Client: The target is a type II toxin-antitoxin system RelE/ParE family toxin from Alphaproteobacteria.

Target sequence: MEIVVTRTYARALRKMGVTPAEDAEIRATIAANPLAGDVIPGLDGLRKLRFAFGGRGKRGGGRAVYFLMLADDAAALVFAYAKADREDMTIAQKKMLKQLMEEIRNG

Starting nanobody sequence: QVQLQESGGGLVQAGGSLRLSCKASGIISGSYVMTWYRQAPGKERELVALIFGRIIEGTVDSVKGRFTISRDNVQNTVYLEMNNLKPEDTAVYYCNARRWKSGVNYWGQGTQVTVSS

Co-folded model of the target and the binder:
């Protein structure tokens, strides 16, 4: 399976301080099991994969957002974020995902 | 119906640059995932880069930092900027348009890129 790394995903990982080794684990997990991430309700099949990063262990868990192109045996990583303390996403993170979804839905 | 025509291929020395163009008939707005593939002699066709909408664009790791995909919706054209070319990049490059919801694919005829050592 091919993994496409988008600019929005790469930028998010840099902001979070995700190491290259942690990024490689995210990609390997998806390549080995494309269905590993949970479908995000209402986002036309976008998936969310949980991962640990930054020495935080599972407390500050990360999320990688991706979609599948099964006909091409490929996945595209489109965003990532750190779980918020009281809720999964901040207002800014929710806004970014909504913008990504609007671009996909303009189909 | 979408018809695609690639151009901009050619012979270039290692370290050089090329810009490929994929001109589409009809609208290739945000409803299409536009993809560049390449196929070297004796190898399987492989995905290189994709663009979907305005901000979902990226490449495979083997060309990271060297290739950039972009689109011009006025010209109805998708581009692949290729920098720091290596002999391993020698291939026929194909443009593909896939309608997101239906999965219907359209292919161009390909353009040859040859990188001399």
């Amino acid at each position: 399976m091919e993994i496409v790394v988008t600019r929005t995903y790469a930028r998010a990982l840099r902001k979070m301080g995700v190491t290259p080794a942690e990024d490689a684990e995210i990609r390997a997990t998806i390549a080995a099991n494309p269905l590993a991430g949970d479908v995000i309700p209402g986002l036309d099949g976008l998936r969310k994969l949980r991962f640990a990063f930054g020495g935080r262990g599972k407390r500050g868990g990360g999320r990688a957002v991706y979609f599948l192109m099964l006909a091409d045996d490929a996945a595209a990583l489109v965003f990532a974020y750190a779980k918020a303390d009281r809720e999964d996403m901040t207002i800014a993170q929710k806004k970014m995902l909504k913008q990504l979804m609007e671009e996909i839905r303009n189909g | 119906q979408v018809q695609l025509q690639e151009s901009g291929g050619g012979l270039v020395q290692a370290g050089g640059s090329l810009r490929l163009s994929c001109k589409a008939s009809g609208i290739i707005s945000g409803s299409y995932v536009m993809t560049w593939y390449r196929q070297a002699p004796g190898k399987e066709r492989e995905l290189v880069a994709l663009i979907f909408g305005r901000i979902i664009e990226g490449t495979v790791d083997s060309v990271k930092g060297r290739f950039t995909i972009s689109r011009d919706n006025v010209q109805n054209t998708v581009y692949l900027e290729m920098n720091n070319l290596k002999p391993e990049d020698t291939a026929v490059y194909y443009c593909n348009a896939r309608r997101w919801k239906s999965g219907v694919n359209y292919w161009g005829q390909g353009t040859q890129v040859t990188v001399s050592s």

Consultant: Every structure and change in binding discussed here is a computed prediction, not a measurement.

Client: Numbering each chain sequentially, what happens with Ser31 to Thr in the nanobody's CDR1 and Thr59 to Leu in CDR2?

Consultant: Predicted affinity is about the same. Ser31 rests against the target's Gly107, and Thr59 makes a backbone hydrogen bond with the target's Val5. Neither replacement holds a steady contact, but the nanobody shifts and finds others, which may compensate. The starting design remains the incumbent.

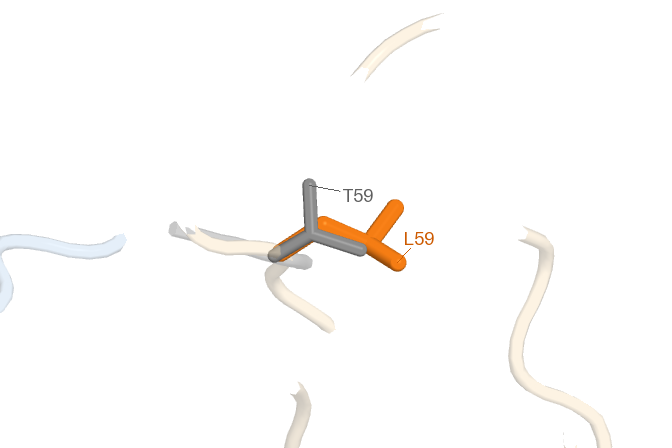
Thr59 to Leu, with the old binder laid onto the new pose, shows the old side chain in gray and the new in orange, with no target residue near enough to appear in blue. Only one of the repeated predictions is pictured each time, with dashes for its possible hydrogen bonds; a bond that most other predictions lack is treated as absent in the text.

Client: What about Ser31 to Lys, with Phe52 to Leu and Ile56 to Pro in CDR2?

Consultant: Predicted affinity is much lower, and no reliable binding pose emerges. In the incumbent, Phe52 touches the target's Ile104, while Ile56 sits against its hydrophobic Phe67, Val78, Leu100 and Ile104. Proline could disrupt that packing and distort the loop, though the three mutations cannot be separated.

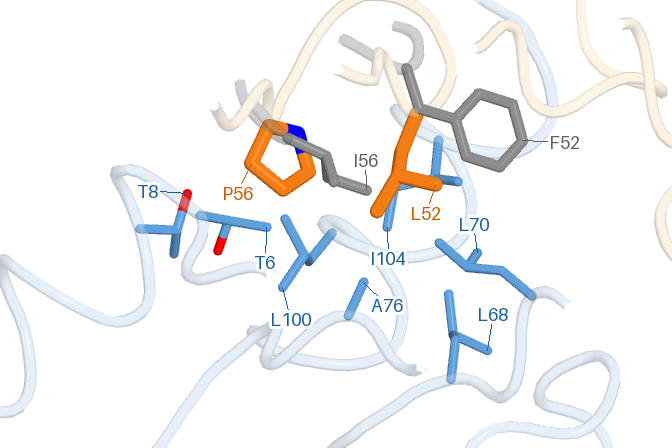
Ile56 to Pro and Phe52 to Leu appear with target residues including Leu70, Leu100 and Ile104.

Client: And Gly30 to Leu in CDR1, with Arg54 to Ser and Ile56 to Phe in CDR2?

Consultant: There is little change in predicted affinity. Leu30 reaches the target's Glu103, and Ser54 keeps a backbone hydrogen bond to that residue but gives up arginine's salt bridge. In a shifted pose, Phe56 meets the target's Thr8, Val78, Met96 and Leu100. Gains and losses may cancel, and the incumbent stays.

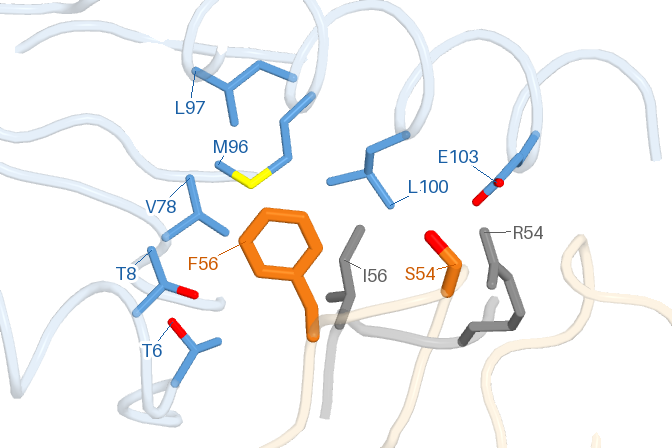
Ile56 to Phe and Arg54 to Ser are shown with the target's Thr8, Val78, Met96, Leu100 and Glu103.

Client: How does Arg98 to Thr in CDR3 fare?

Consultant: It leaves predicted affinity roughly level. Arginine's salt bridge to the target's Asp72 disappears, and threonine makes no lasting contact. The framework's Tyr37 now touches Asp72, so the bridge may be either compensated for or worth little.

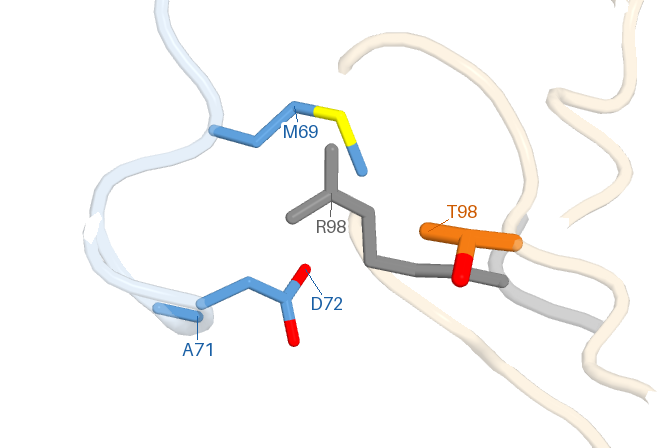
Arg98 to Thr is shown beside the target's Met69, Ala71 and Asp72.

Client: What does Ser31 to His do?

Consultant: Predicted affinity hardly moves. Histidine loses serine's contact with the target's Gly107, while the nanobody's Arg71 gains a hydrogen bond to that glycine's backbone. The serine contact seems replaceable.

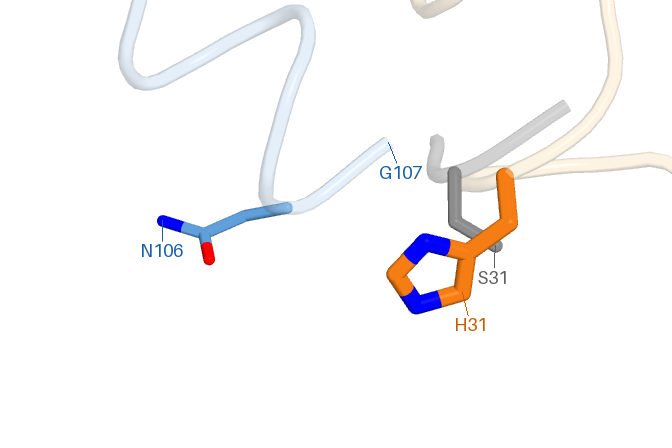
Ser31 to His is shown near the target's Asn106 and Gly107.

Client: What about Glu57 to Ala and Gly58 to Phe, both in CDR2?

Consultant: This variant has far lower predicted affinity and no dependable pose. Glu57 holds the target's Arg7 through a backbone hydrogen bond, packing and a salt bridge, and Gly58 lies close along the target strand from Val4 to Thr6. Alanine removes the charge and phenylalanine may crowd the strand; either or both could be responsible.

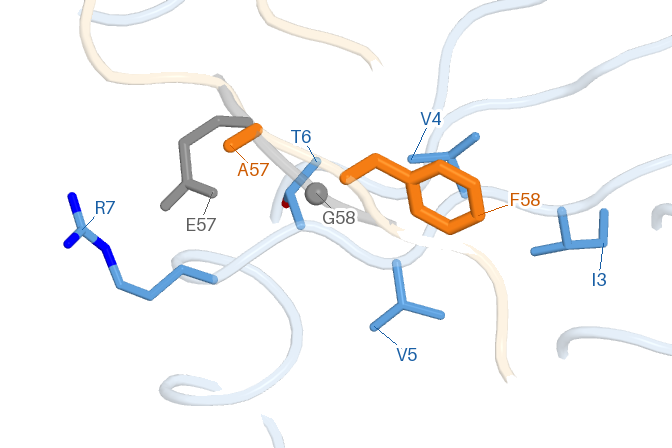
Gly58 to Phe and Glu57 to Ala, laid onto the earlier design's pose, appear with target residues Ile3 through Arg7.

Client: And Leu50 to Phe with Thr59 to Gln, also in CDR2?

Consultant: Predicted affinity is lower. Leu50 touches the target's Val4, and the larger ring adds Thr6, Phe67, Met69 and Ala76. However, Gln59 loses the backbone hydrogen bond to the target's Val5, and the nanobody's Ile56 leaves Phe67. More contacts at one position need not make a better interface.

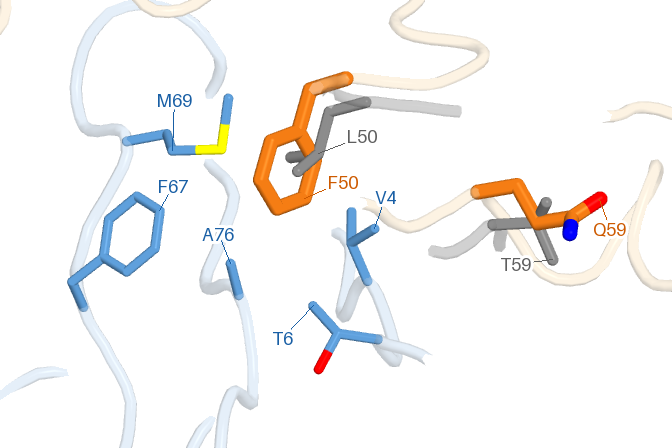
Leu50 to Phe and Thr59 to Gln appear with the target's Val4, Thr6, Phe67, Met69 and Ala76.

Client: What if Arg98 to Lys keeps the positive charge?

Consultant: The predicted affinity is essentially unchanged. Lysine only brushes the target loop from Met69 to Asp72 and forms no salt bridge. Together with the threonine result, that suggests the bridge contributes little.

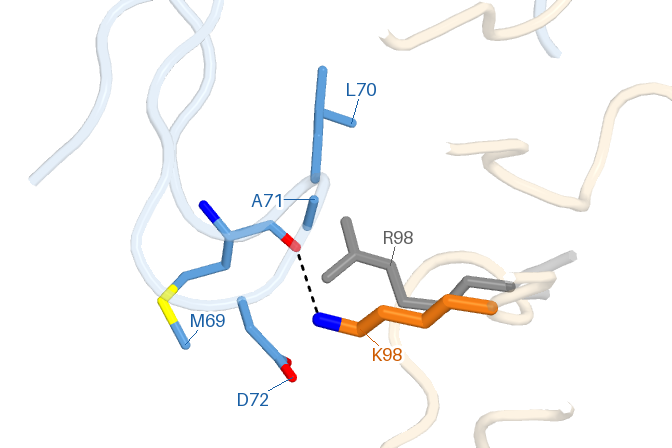
Arg98 to Lys is shown alongside target residues Met69 through Asp72.

Client: How about Gly30 to Tyr with Ile56 to Asp?

Consultant: The pair gives lower predicted affinity. Tyr30, like glycine, only grazes the target. Asp56 trades isoleucine's hydrophobic packing for hydrogen bonds to the target's Arg7 and Thr8, and the nanobody's Glu57 stops packing against Arg7. A charge beside a nonpolar patch is a plausible cost, although it is not tested alone.

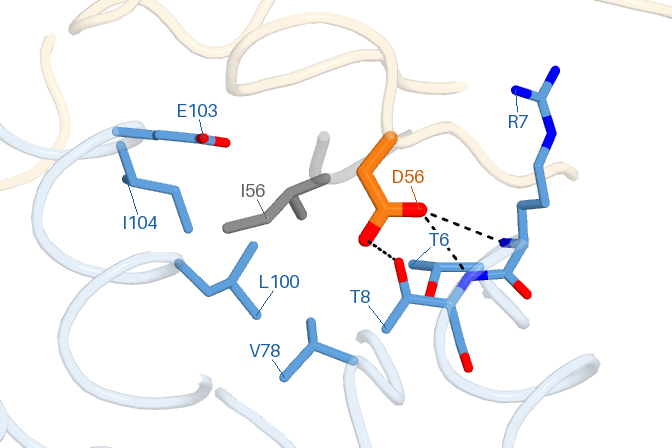
Ile56 to Asp appears with target residues including Arg7, Thr8, Val78 and Leu100.

Client: And Ile56 to Phe by itself?

Consultant: Predicted affinity is lower. The ring keeps the target's Val78, Leu100 and Ile104 but loses Phe67. The nanobody's Trp100 also leaves Phe67, and its Arg98 loses the bridge to Asp72. In this background, the extra bulk seems to unsettle CDR3.

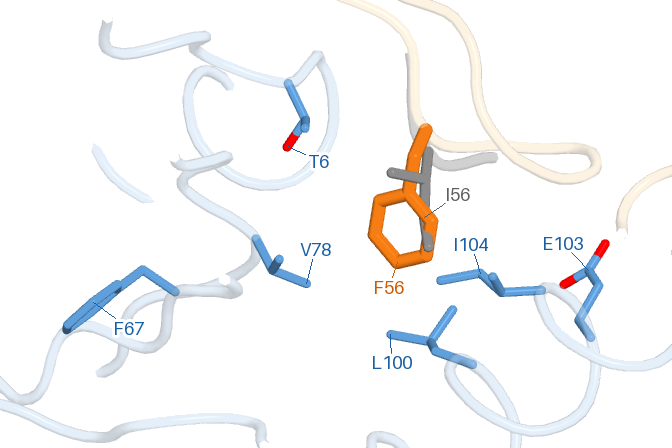
Ile56 to Phe is shown with target residues including Phe67, Val78, Leu100 and Ile104.

Client: What comes of Gly30 to Leu with Glu57 to Asp?

Consultant: Predicted affinity is higher, and this variant becomes the incumbent. Leu30 lies against the target's Glu103, where glycine offered almost no contact. Asp57 retains the backbone hydrogen bond, packing and salt bridge with the target's Arg7 on a shorter side chain. Added packing or a less flexible bridge could help, but neither mutation is isolated.

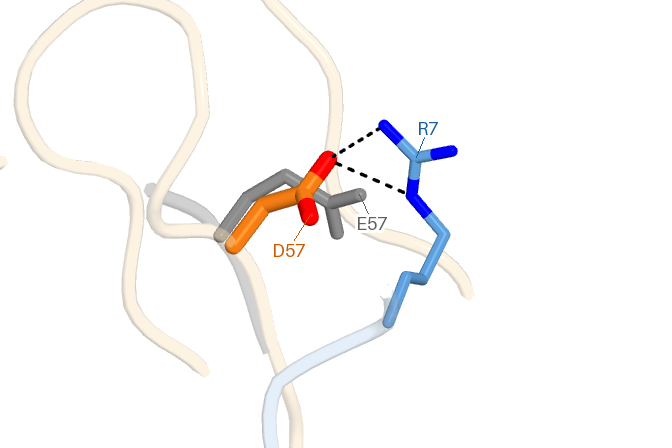
Glu57 to Asp is shown with the target's Arg7.

Client: On that incumbent, what about Ser29 to Asp in CDR1, with Gly53 to Ala and Ile56 to Pro in CDR2?

Consultant: Predicted affinity is much lower, with no trustworthy pose. Ser29 and Gly53 only skim the target's Gly107 and Glu103, respectively, whereas Ile56 is set against its Phe67, Val78 and Leu100. Both variants with Pro56 lose their pose, making proline the leading suspect, though each carries other mutations.

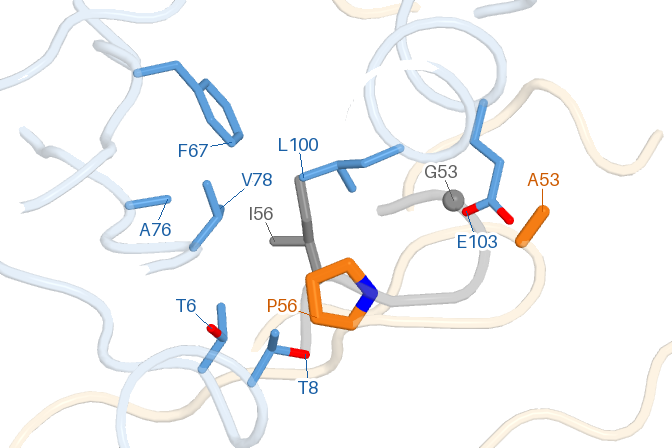
Ile56 to Pro and Gly53 to Ala appear with target residues including Phe67, Val78, Leu100 and Glu103.

Client: What does Asp57 to Gly do?

Consultant: It gives lower predicted affinity. The backbone hydrogen bond with the target's Arg7 survives, but the salt bridge and packing go. New contacts elsewhere do not make up the difference, so the acidic side chain appears to matter.

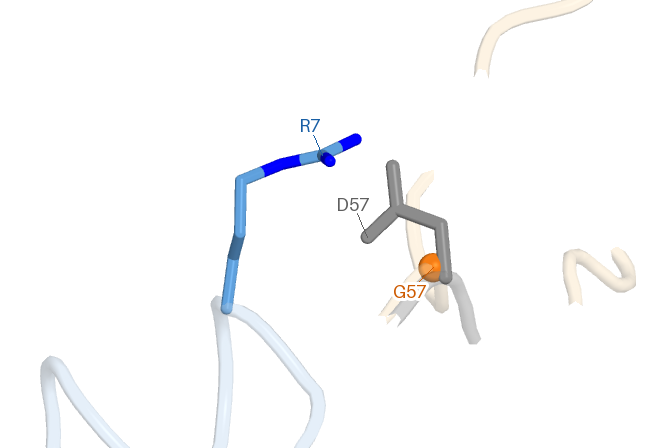
Asp57 to Gly is shown next to the target's Arg7.

Client: And a large side chain there, Asp57 to Trp?

Consultant: Again, predicted affinity is lower. Tryptophan lies against the target's Arg7, but both the salt bridge and the backbone hydrogen bond are lost, as is the contact between the nanobody's Val60 and the target's Glu2. Bulk seems a poor substitute for charge.

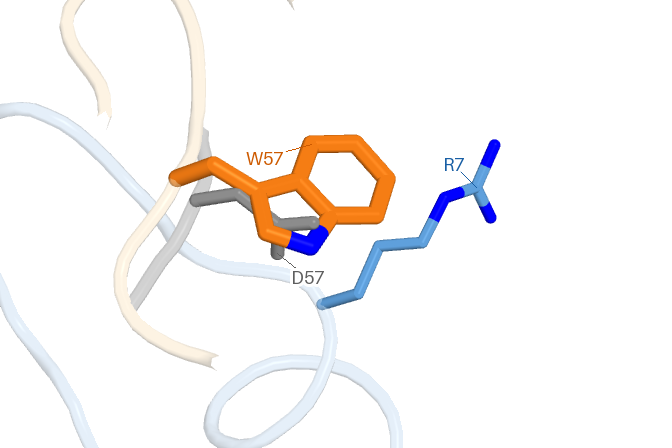
Asp57 to Trp is drawn with the target's Arg7.

Client: How does Phe52 to Asn fare?

Consultant: The prediction is for lower affinity. In the incumbent, Phe52 covers the target's Leu70 and Ile104. Asparagine instead hydrogen bonds to the backbone of the target's Glu103, which probably cannot repay the loss of hydrophobic burial.

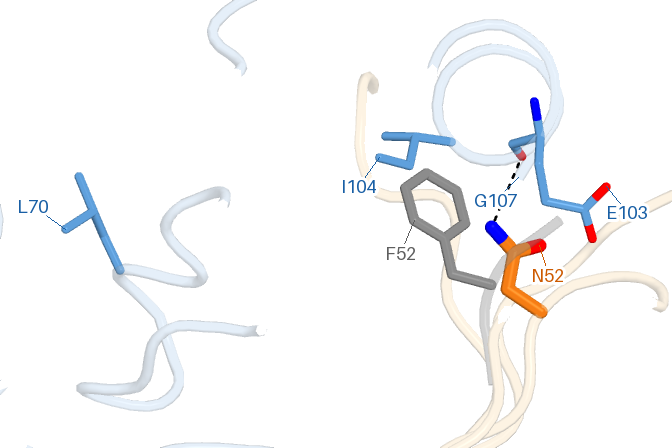
Phe52 to Asn appears with the target's Leu70, Glu103, Ile104 and Gly107.

Client: What about Asp57 to His?

Consultant: Predicted affinity is lower here too. Like tryptophan, histidine touches the target's Arg7 without the salt bridge or backbone hydrogen bond. Glycine, tryptophan and histidine all lack a negative charge, the simplest explanation for their shared result.

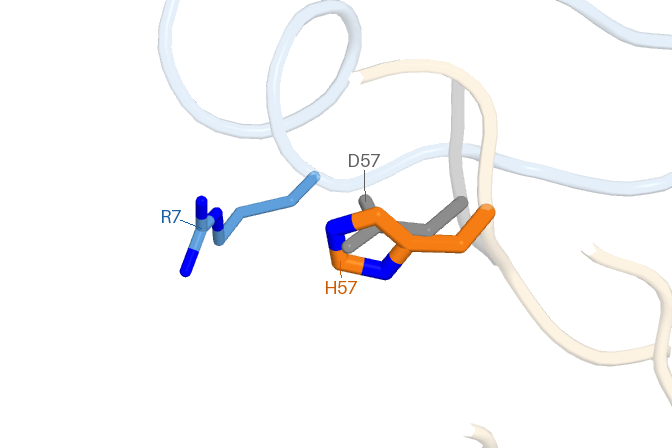
Asp57 to His is shown beside the target's Arg7.

Client: And Ile56 to Phe, now with Leu30 and Asp57 present?

Consultant: This time predicted affinity is higher, giving a new incumbent. Phe56 keeps the target's Val78 and Leu100 and again loses Phe67, but the nanobody's Phe52 now picks up Phe67, and CDR3 loses no contacts. The same mutation lowered predicted affinity in the starting design, so its value appears to depend on how the surrounding residues settle.

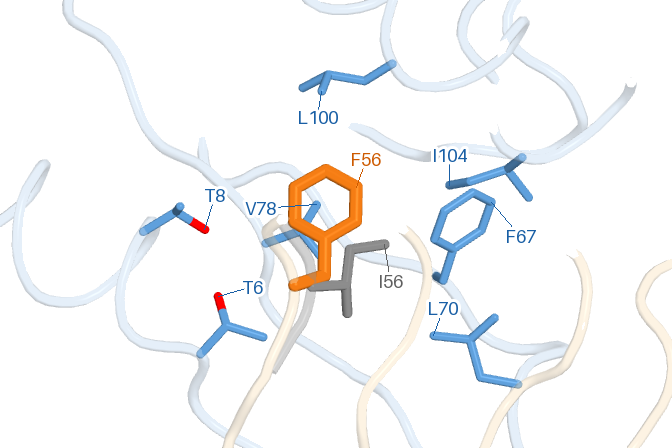
Ile56 to Phe appears with target residues including Phe67, Leu70, Val78 and Leu100.

Client: What does Ser29 to Asp do alone?

Consultant: Predicted affinity is lower. In this incumbent, Ser29 hydrogen bonds to the backbone of the target's Gly107, whereas aspartate merely touches that residue. Serine's hydroxyl can donate a hydrogen bond and a carboxylate cannot, which may explain the loss.

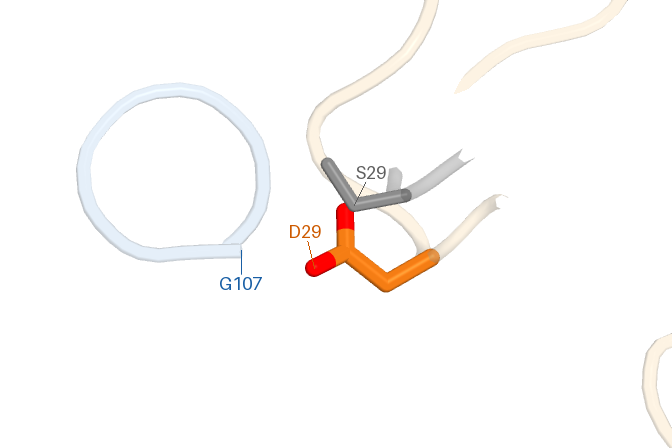
Ser29 to Asp is shown with the target's Gly107.

Client: What about Arg54 to Ser and Ile55 to Lys in CDR2, with Trp100 to Tyr in CDR3?

Consultant: Predicted affinity is higher, and all three are kept. Ser54 replaces the salt bridge to the target's Glu103 with hydrogen bonds. Lys55 largely withdraws from the target, giving up isoleucine's packing on Thr8 and Leu100. Tyr100 retains the target's Phe67, Met101 and Ile104, exchanges Leu70 for Arg105, and adds a hydrogen bond to the backbone of Asp44. Tyrosine's hydroxyl suits the polar rim of a hydrophobic patch, but the credit belongs to the combination.

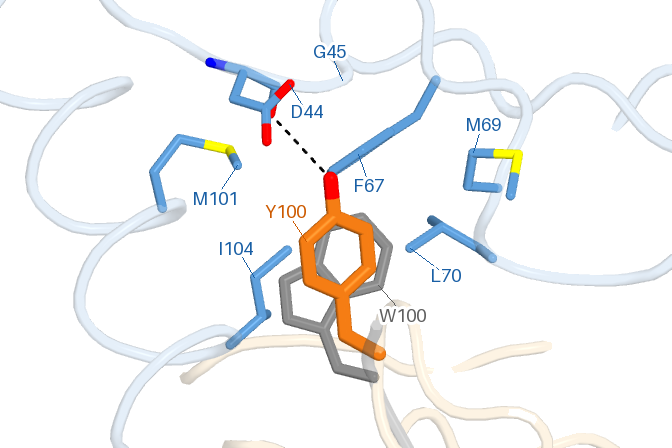
Trp100 to Tyr appears with target residues including Asp44, Phe67, Met101 and Ile104.

Client: Which design is best overall?

Consultant: That last variant, with much higher predicted affinity than the start and a confidently modelled interface. It carries Leu30, Ser54, Lys55, Phe56, Asp57 and Tyr100.

Final sequence: QVQLQESGGGLVQAGGSLRLSCKASGIISLSYVMTWYRQAPGKERELVALIFGSKFDGTVDSVKGRFTISRDNVQNTVYLEMNNLKPEDTAVYYCNARRYKSGVNYWGQGTQVTVSS

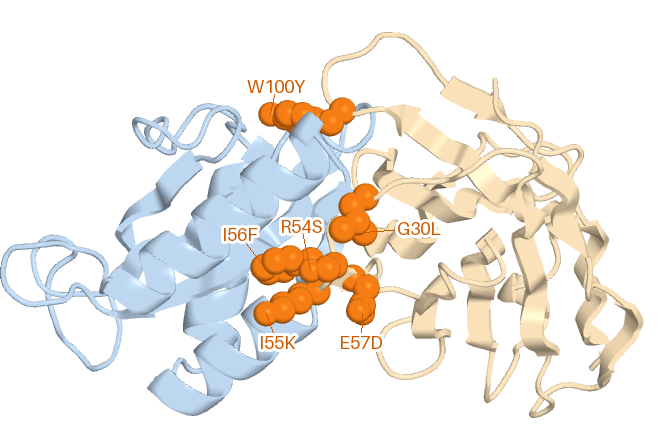
The final complex shows the target in pale blue and the binder in pale orange, with side chains that differ from the start as orange spheres.

Client: What does this target want from a binder?

Consultant: The predictions favor hydrophobic coverage bordered by polar contacts. The nanobody's Phe52 and Phe56 cover a patch including the target's Leu70, Val78 and Leu100, while its Tyr100 covers Phe67, Met101 and Ile104. Whether position 56 prefers phenylalanine or isoleucine depends on the background.

They also favor an acidic residue at binder position 57, facing the target's Arg7, with backbone hydrogen bonds from positions 57 and 59 to Arg7 and Val5. Leu30 and Ser54 meet the target's Glu103 in the best design, though neither is tested alone. Binder positions 31 and 98 look tolerant.

The mutations to avoid are those that remove the negative charge at 57, make 52 polar or put aspartate at 29. Proline or aspartate at 56 and bulk at 58 also look unfavorable, although that evidence comes only from combined mutations.